Target, a DUF1330 domain-containing protein from Salinibacterium: MIISCCVLFWAHPGLEADLSRYIDTVVDLEIEHGATVRYRGLTDATDDQPLEVHILEFPNEDMLSNFMGDERRVTMDPERQRVIAKIEIMQLTRQPVPAPRAPELPEPELPESELTR

Starting nanobody (VHH): EVQLVESGGGVVQPGRSLRLSCAASGFSFNLHLMHWVRQAPGKGLEWIGNIGLLGKTDYNPSLKSLVTISRDDSTNTLYLQMNSLRAEDTAIYYCARTPLFFNGPPGDLNYFDYWGKGTLVTVSS

Predicted starting complex, target first:
């Protein structure tokens, strides 16, 4: 079962560029473990907003678990703690988006030729 | 099958320390928040604390100075270290799991989807 997540990252003040470089490395490792990064957004980080917002997917729990247990990710933990003030993770379930609605056609009318005859 | 098995309980003298273990199997242990809960005789369930991904812990404020929760994802084992034990710490101690990436209230027992059978700790002279 596909695991879809939204991940929010807050940087410590002054370490925004360092956080994004750290995340570049993490994203490379996620992709190596089969992840797809559907979206990676950078905010202006005003008003206590997260700096980066990700939507990502792993094909299944096993691949996500393998990424989380990768010794390279574990070894990067001091850098993670240095640059990241806060992380939030939300698992997502896809919600269908309605298709654009075609203009409503007028109700069929009886042809005038039928009415005049 | 998801299984959680607590161990390390027994009779211990007041003032001593004790470490409980919870062996997990049947699921991706490293992806779940794991909790410790206890139930003293004749009392309700009391949430002790949890540990999540990346080692972040959260504790019941009344127990924070007495307990430490840790995890070893390489052995799928959750730990509870208890120090300076008192008679009121006599209880059955349970480990419990929340669903993948749970972000709800940390001590809300309604969200625990699997529980161990518990291990009894008796603090007695």
């Amino acid at each position: 079962m596909i695991i879809s997540c939204c991940v929010l990252f807050w940087a410590h003040p002054g370490l925004e560029a360092d956080l994004s470089r750290y995340i570049d490395t993490v994203v490379d490792l996620e992709i190596e473990h089969g992840a797809t990064v559907r979206y990676r957004g950078l905010t202006d980080a005003t008003d206590d907003q997260p700096l980066e917002v990700h939507i990502l997917e792993f094909p299944n729990e096993d691949m996500l678990s393998n990424f989380m247990g990768d010794e390279r990710r574990v070894t990067m933990d001091p850098e993670r703690q240095r640059v990241i003030a806060k992380i939030e993770i939300m698992q997502l379930t896809r919600q269908p988006v309605p298709a654009p609605r075609a203009p409503e056609l007028p109700e069929p009318e009886l042809p005038e030729s039928e009415l005049t005859r | 099958e998801v299984q959680l098995v607590e161990s390390g309980g027994g009779v211990v003298q007041p003032g001593r320390s004790l470490r409980l273990s919870c062996a997990a199997s049947g699921f991706s242990f490293n992806l779940h928040l794991m909790h410790w809960v206890r139930q003293a005789p004749g009392k309700g369930l009391e949430w002790i604390g949890n540990i999540g991904l990346l080692g972040k812990t959260d504790y019941n404020p009344s127990l924070k100075s007495l307990v430490t929760i840790s995890r070893d994802d390489s052995t799928n084992t959750l730990y509870l270290q208890m120090n300076s034990l008192r008679a009121e710490d006599t209880a059955i101690y349970y480990c419990a799991r929340t669903p993948l990436f749970f972000n709800g209230p940390p001590g809300d027992l309604n969200y625990f989807d699997y529980w161990g059978k518990g291990t009894l700790v008796t603090v007695s002279s």

The target site combines helix residues Glu61, Asp62, Leu64, Ser65, Met68, Gly69, Arg73 and Arg80 with strand residues Ile3, Cys5 and Ile87 through Gln91. Numbering is sequential along each chain, with no antibody scheme. All structures and outcomes are computed, and none has been checked by experiment. Each variant carries swaps in the binder and is compared with its parent, the best design so far.

Problem 1. What does L54F/N103G, in CDR2 and CDR3, do to the starting design?

Solution. It is expected to reduce affinity. Binder Leu54 rests against target Arg80 and Ile87, while binder Asn103 hydrogen-bonds to the backbone of target Ile89. Phenylalanine may crowd the first spot, and glycine has no side chain for the second. The variant cannot be placed reliably on the target, so both explanations are inferences.

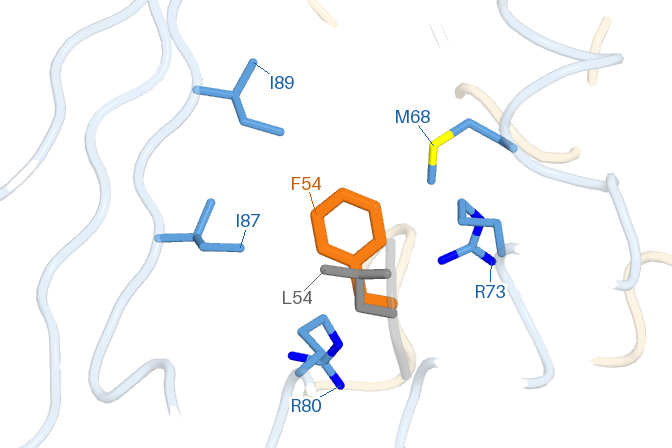
L54F, laid onto the earlier pose, with the old side chain gray, the new one orange and target residues including Met68, Arg80 and Ile87 blue. Throughout, dashed lines are the polar contacts of just the one model drawn; only those that persist from model to model count as bonds in the text.

Problem 2. How does N30L/D58H, in CDR1 and CDR2, compare?

Solution. It scores below the start. Binder Asn30 hydrogen-bonds to both the side chain and backbone of target Ser65, which leucine's side chain cannot do. Binder Asp58 has no lasting contact, so N30L is the likelier cause, though no dependable model of the variant confirms it.

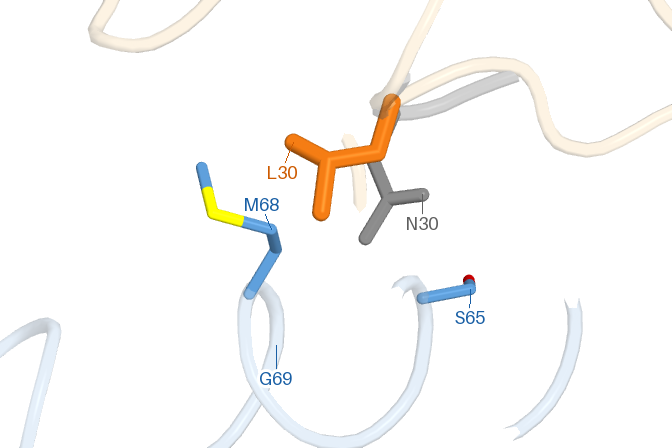
N30L, overlaid on the earlier pose beside target Ser65, Met68 and Gly69.

Problem 3. What follows from S28Q/F101L, in CDR1 and CDR3?

Solution. A predicted loss, with no trustworthy binding geometry. Binder Ser28 hydrogen-bonds to target Glu61, and binder Phe101 lies against target Cys5, Leu64, Ile89 and Gln91. Glutamine may overshoot its partner and leucine may cover less surface, but this variant cannot separate the effects.

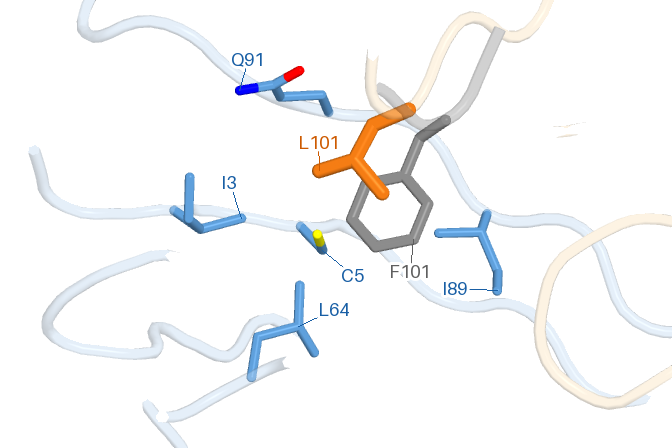
F101L among target Ile3, Cys5, Leu64, Ile89 and Gln91.

Problem 4. How does S28N/L31I, both in CDR1, fare?

Solution. It brings a large predicted gain and becomes the best design so far. Where serine bonded only to target Glu61, binder Asn28 hydrogen-bonds to target Glu61, Asp62 and Ser65. Its amide can both donate and accept, which plausibly suits this polar patch. Binder Ile31 keeps leucine's contacts with target Glu61, Leu64, Ser65 and Met68.

Elsewhere, binder His32, Leu53 and Leu54 gain contacts with target Glu61, Ile89 and Met68 respectively, while binder Phe101 and Asn103 let go of target Ile89. Neither swap can take sole credit, and both carry forward.

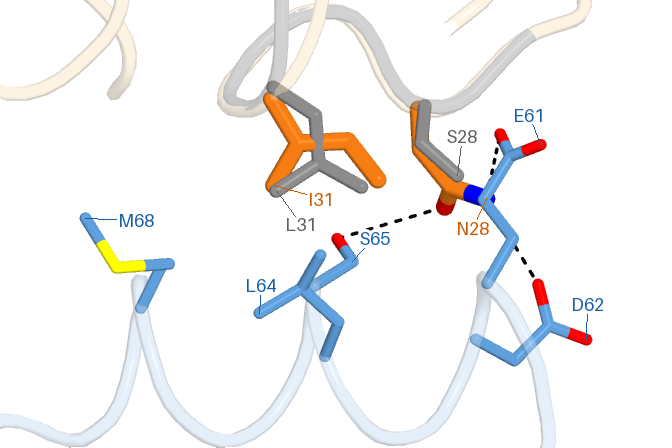
S28N/L31I against target Glu61, Asp62, Leu64, Ser65 and Met68.

Problem 5. What is the effect of I31F/L54V?

Solution. It is predicted to destabilize the complex greatly, leaving its arrangement uncertain. An aromatic ring may not fit where binder Ile31 meets the target helix, and valine may be too short to keep binder Leu54's contacts with target Met68 and Arg80.

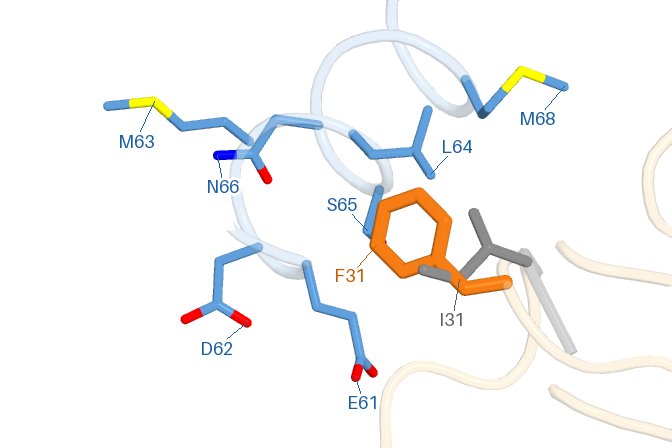
I31F, superimposed on the earlier pose near target Glu61, Leu64, Ser65 and Met68.

Problem 6. What does F101L do by itself?

Solution. It is expected to enhance affinity and is kept. Binder Phe101 touched target Ile3, Cys5, Leu64 and Gln91, whereas leucine touches only Gln91, so the contacts do not explain the gain. The result casts suspicion on S28Q in Problem 3, although the parent differs.

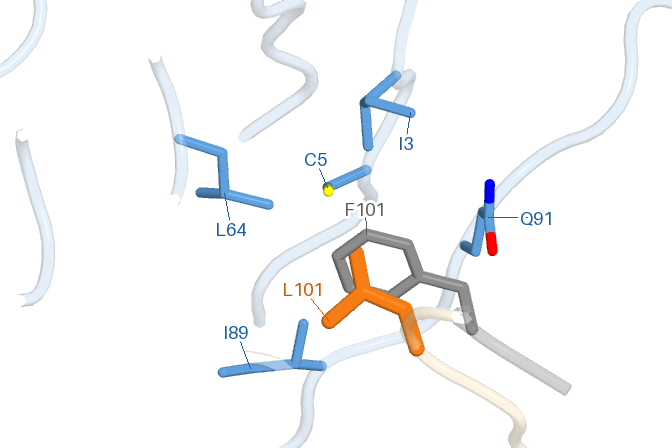
F101L beside target Ile3, Cys5, Leu64, Ile89 and Gln91.

Problem 7. What happens when N103Q lengthens a CDR3 amide?

Solution. The variant is less likely to bind, by the model. Binder Asn103 now only grazes target Gln91, while glutamine hydrogen-bonds to the backbone of target Ile89 and leans on target Met90. These added contacts do not account for the loss, a reminder that more contact need not mean a better prediction.

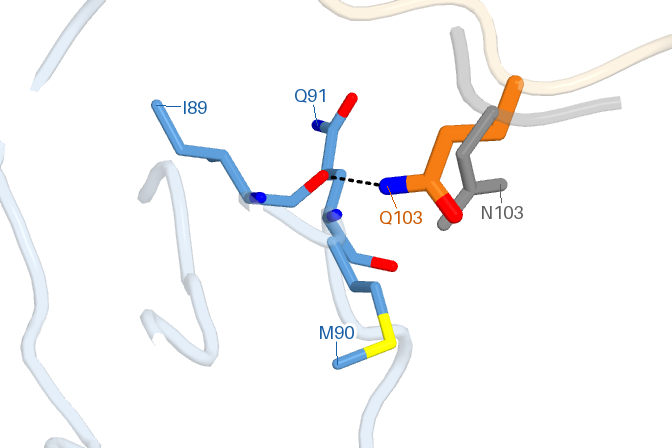
N103Q alongside target Ile89, Met90 and Gln91.

Problem 8. Where does N28L/I31V stand?

Solution. It scores far below the best design so far and has no reliable placement. Leucine resembles binder Asn28 in size but cannot reproduce its hydrogen bonds to target Glu61, Asp62 and Ser65. Valine also takes a carbon from binder position 31, possibly loosening its fit against the helix.

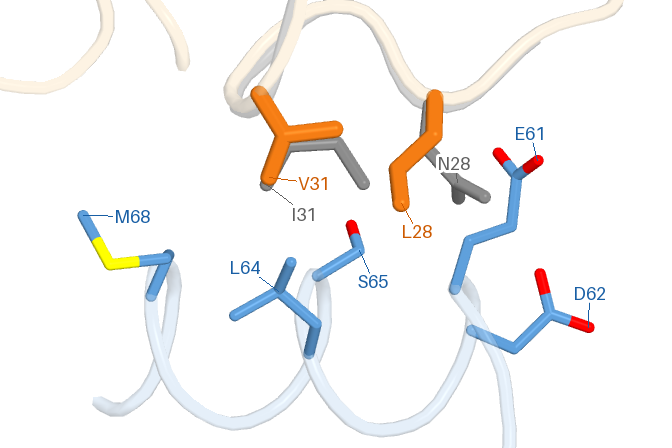
N28L/I31V, laid onto the earlier pose by target Glu61, Asp62, Leu64, Ser65 and Met68.

Problem 9. What about N28S/I31M at the same positions?

Solution. The predicted loss is large, and the model settles on no convincing complex. Serine probably cannot span the partners of binder Asn28, having reached only target Glu61 at the start. Flexible methionine may also fit the helix less snugly than isoleucine.

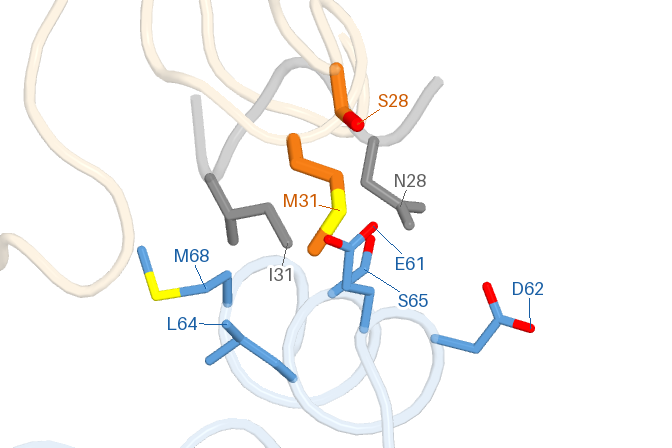
N28S/I31M with target Glu61, Asp62, Leu64, Ser65 and Met68.

Problem 10. How does the design respond to H32P/L53F, in CDR1 and CDR2?

Solution. The pair is expected to reduce affinity sharply. Proline gives up binder His32's faint contact with target Glu61. Binder Phe53 keeps leucine's contacts with target Met68 and Ile89 and adds target Val7, but the nanobody shifts. Binder Leu54 trades target Met68 for Phe9 and Phe67, and Met68 meets binder Asn30 in place of Ile31. Binder Asn28 also loses its bond to target Ser65. Either the ring's bulk or proline's rigid backbone could be displacing the loops.

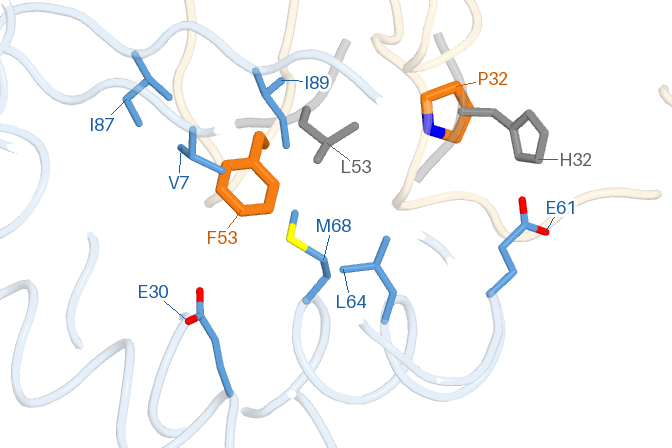
H32P/L53F with target residues including Val7, Glu61, Met68 and Ile89.

Problem 11. What does L33A, in CDR1, change?

Solution. Predicted binding is about level, and the swap is not kept. Neither side chain holds a contact with the target, which fits the indifference. Nearby, target Ile89 exchanges one partner, binder Leu53, for another, binder Leu101.

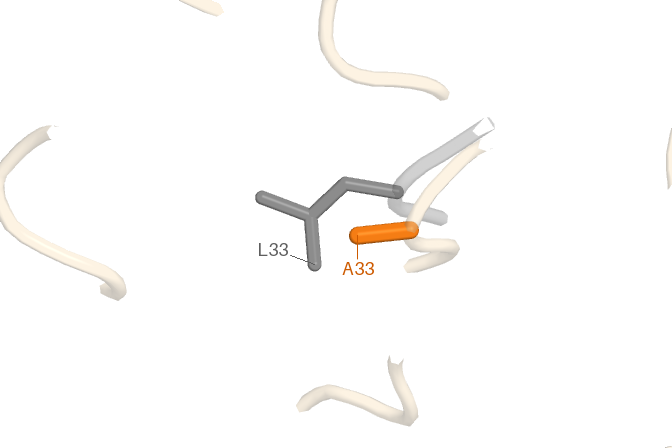
L33A, with no target residue near enough to draw.

Problem 12. How does N30W/L54Q fare?

Solution. It is far less likely to bind, by the model, which cannot position it with confidence. Bulky tryptophan is unlikely to reproduce binder Asn30's bonds to target Ser65. Glutamine puts a polar group where binder Leu54 lay against target Met68 and Arg80. Either swap could be responsible.

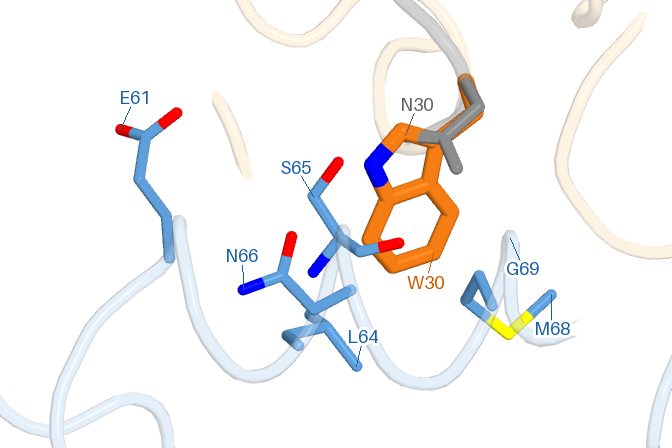
N30W, overlaid on the earlier pose near target Ser65, Asn66, Met68 and Gly69.

Problem 13. What comes of L53T/L100N, in CDR2 and CDR3?

Solution. A predicted loss. Binder Thr53 only brushes target Met68 and Ile89, which leucine packed against. Binder Asn100 replaces leucine's contacts with target Ile3 and Glu61 by a hydrogen bond to target Gln91. Binder Leu101 loses its own contact with that glutamine, and binder Asn28 its bond to target Ser65. The new bond apparently does not repay these losses.

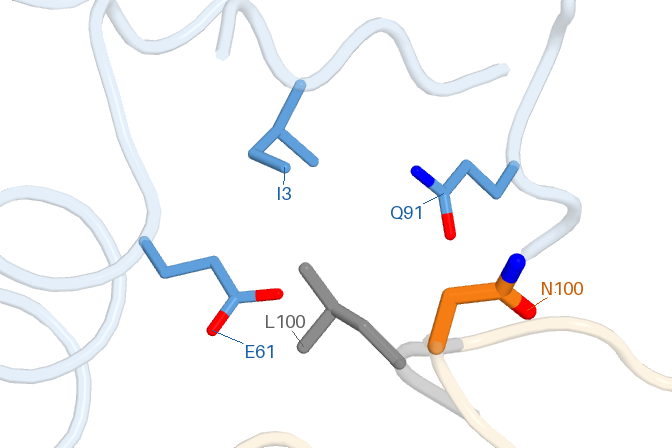
L100N among target Ile3, Glu61 and Gln91.

Problem 14. What is the effect of I31L/F112I, in CDR1 and CDR3?

Solution. It is predicted to stabilize the complex, and both swaps carry forward. Binder Leu31 meets the same helix residues as isoleucine, and binder position 112 has no persistent target contact before or after. The differences lie elsewhere: the backbone of binder Leu54 hydrogen-bonds to target Arg80, binder Leu101 reaches target Leu64, and binder Asn103 regains the backbone of target Ile89. Binder Leu53 and Leu100 release target Ile89 and Ile3 respectively. The loops may be seated better, but which swap causes this is unresolved.

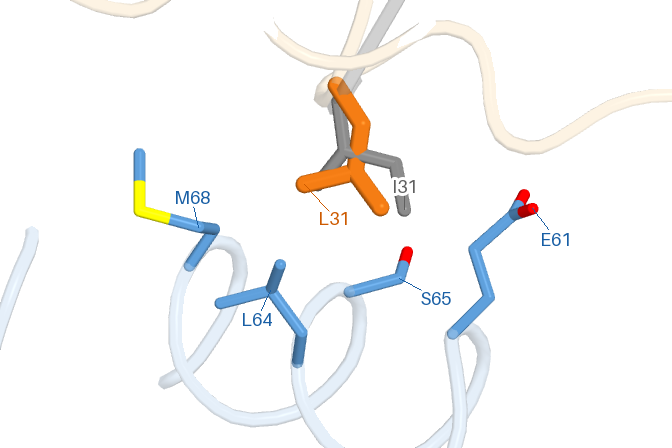
I31L against target Glu61, Leu64, Ser65 and Met68.

Problem 15. What does N30L do alone?

Solution. It scores far below the best design so far, with no dependable binding geometry. Because leucine is close to asparagine in size, the likely cause is the loss of binder Asn30's hydrogen bonds to target Ser65. This isolated swap supports the reading of Problem 2.

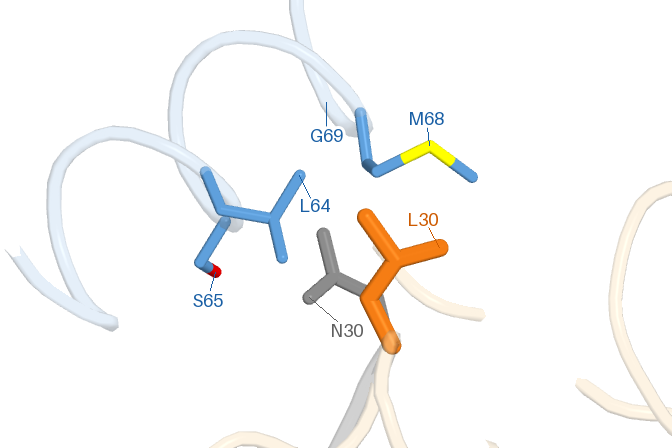
N30L, laid onto the earlier pose beside target Leu64, Ser65, Met68 and Gly69.

Problem 16. How does L31P compare?

Solution. It is expected to reduce affinity greatly, and no credible complex emerges. Proline probably cannot cover target Glu61, Leu64, Ser65 and Met68 as binder Leu31 does, and it may bend CDR1 away from its hydrogen-bond partners.

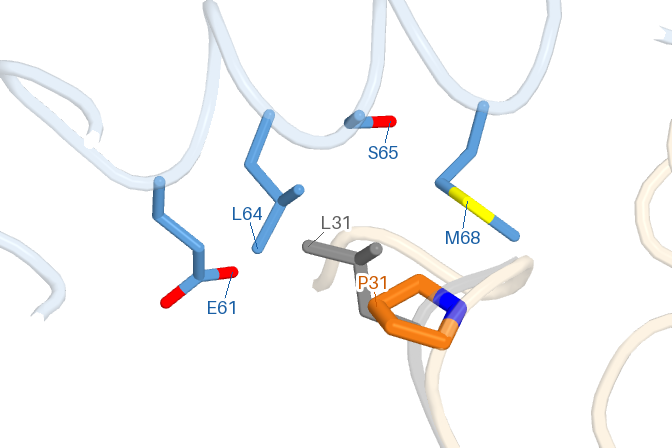
L31P, superimposed on the earlier pose by target Glu61, Leu64, Ser65 and Met68.

Problem 17. What follows from L31Y/L100N?

Solution. A large predicted loss, with the binder's placement in doubt. Tyrosine may be too bulky for binder Leu31's seat on the helix, as was suspected of phenylalanine. The other swap replaces binder Leu100, which rests on target Glu61, so the cause may be shared.

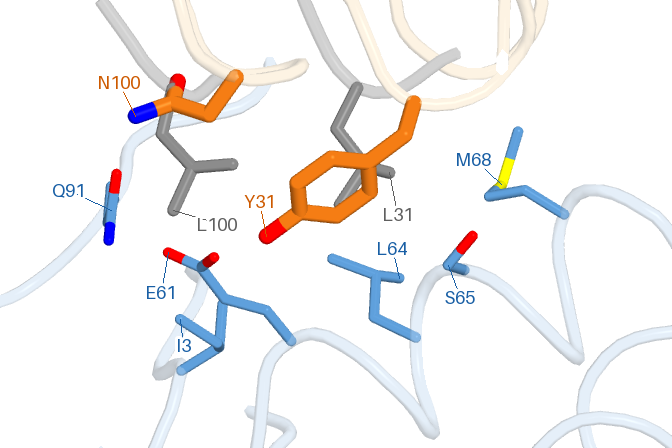
L31Y/L100N, overlaid on the earlier pose with target Ile3, Glu61, Leu64, Ser65, Met68 and Gln91.

Problem 18. What does L31N/L100K do?

Solution. It is predicted to destabilize the complex severely. Asparagine puts a polar amide where binder Leu31 meets the hydrophobic target residues Leu64 and Met68. Binder Lys100 could in principle pair with target Glu61, which leucine touched, but there is no reliable structure to show such a salt bridge.

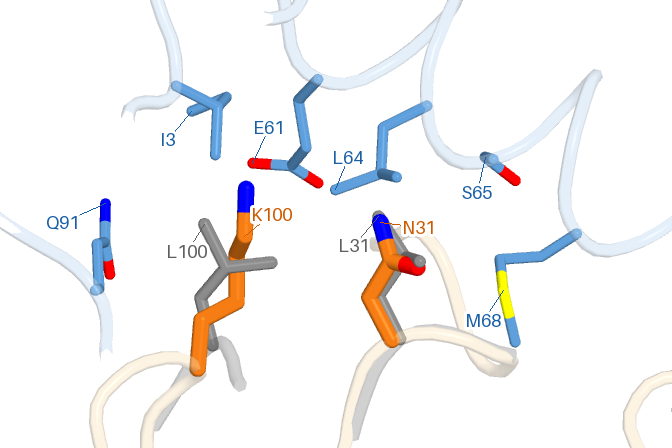
L31N/L100K, laid onto the earlier pose with target Ile3, Glu61, Leu64, Ser65, Met68 and Gln91.

The best design overall is the variant from Problem 14: EVQLVESGGGVVQPGRSLRLSCAASGFNFNLHLMHWVRQAPGKGLEWIGNIGLLGKTDYNPSLKSLVTISRDDSTNTLYLQMNSLRAEDTAIYYCARTPLLFNGPPGDLNYIDYWGKGTLVTVSS

It differs from the start by S28N/F101L/F112I, with position 31 back at leucine. It scores far above the start, and its interface is predicted with confidence.

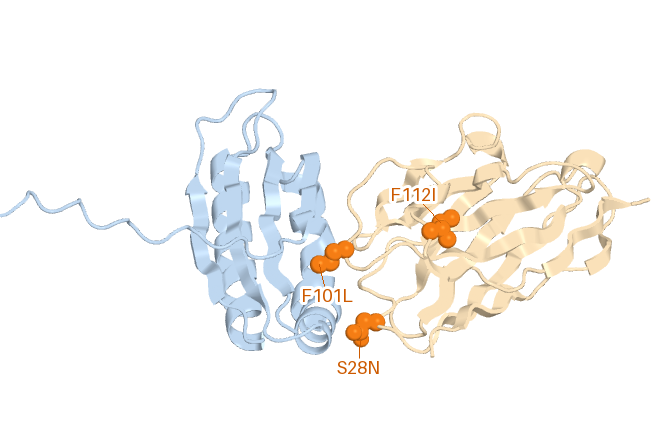
The whole final complex, with the target pale blue, the binder pale orange and side chains that differ from the start as orange spheres.

Against this target, the predictions favor a CDR1 matched to the helix from target Glu61 to Met68. That means short amides at binder positions 28 and 30, the first bonding to target Glu61 and Asp62 and the second to target Ser65, with leucine or isoleucine beside them at 31. Single swaps support the importance of positions 30 and 31, while the case for 28 rests on paired ones.

Beyond CDR1, the favored design has Leu54 against target Met68, Arg80 and Ile87, and Leu100 against target Glu61. Single swaps favor leucine over phenylalanine at binder position 101, near target Leu64, and asparagine over glutamine at 103, by the backbone of target Ile89.

The predictions argue against leucine at binder position 30 and proline at 31. With less certainty, since the swaps came in pairs, they also disfavor a hydrophobic residue at 28, aromatic or polar residues at 31, proline at 32, and the tested replacements for the leucines at 53, 54 and 100.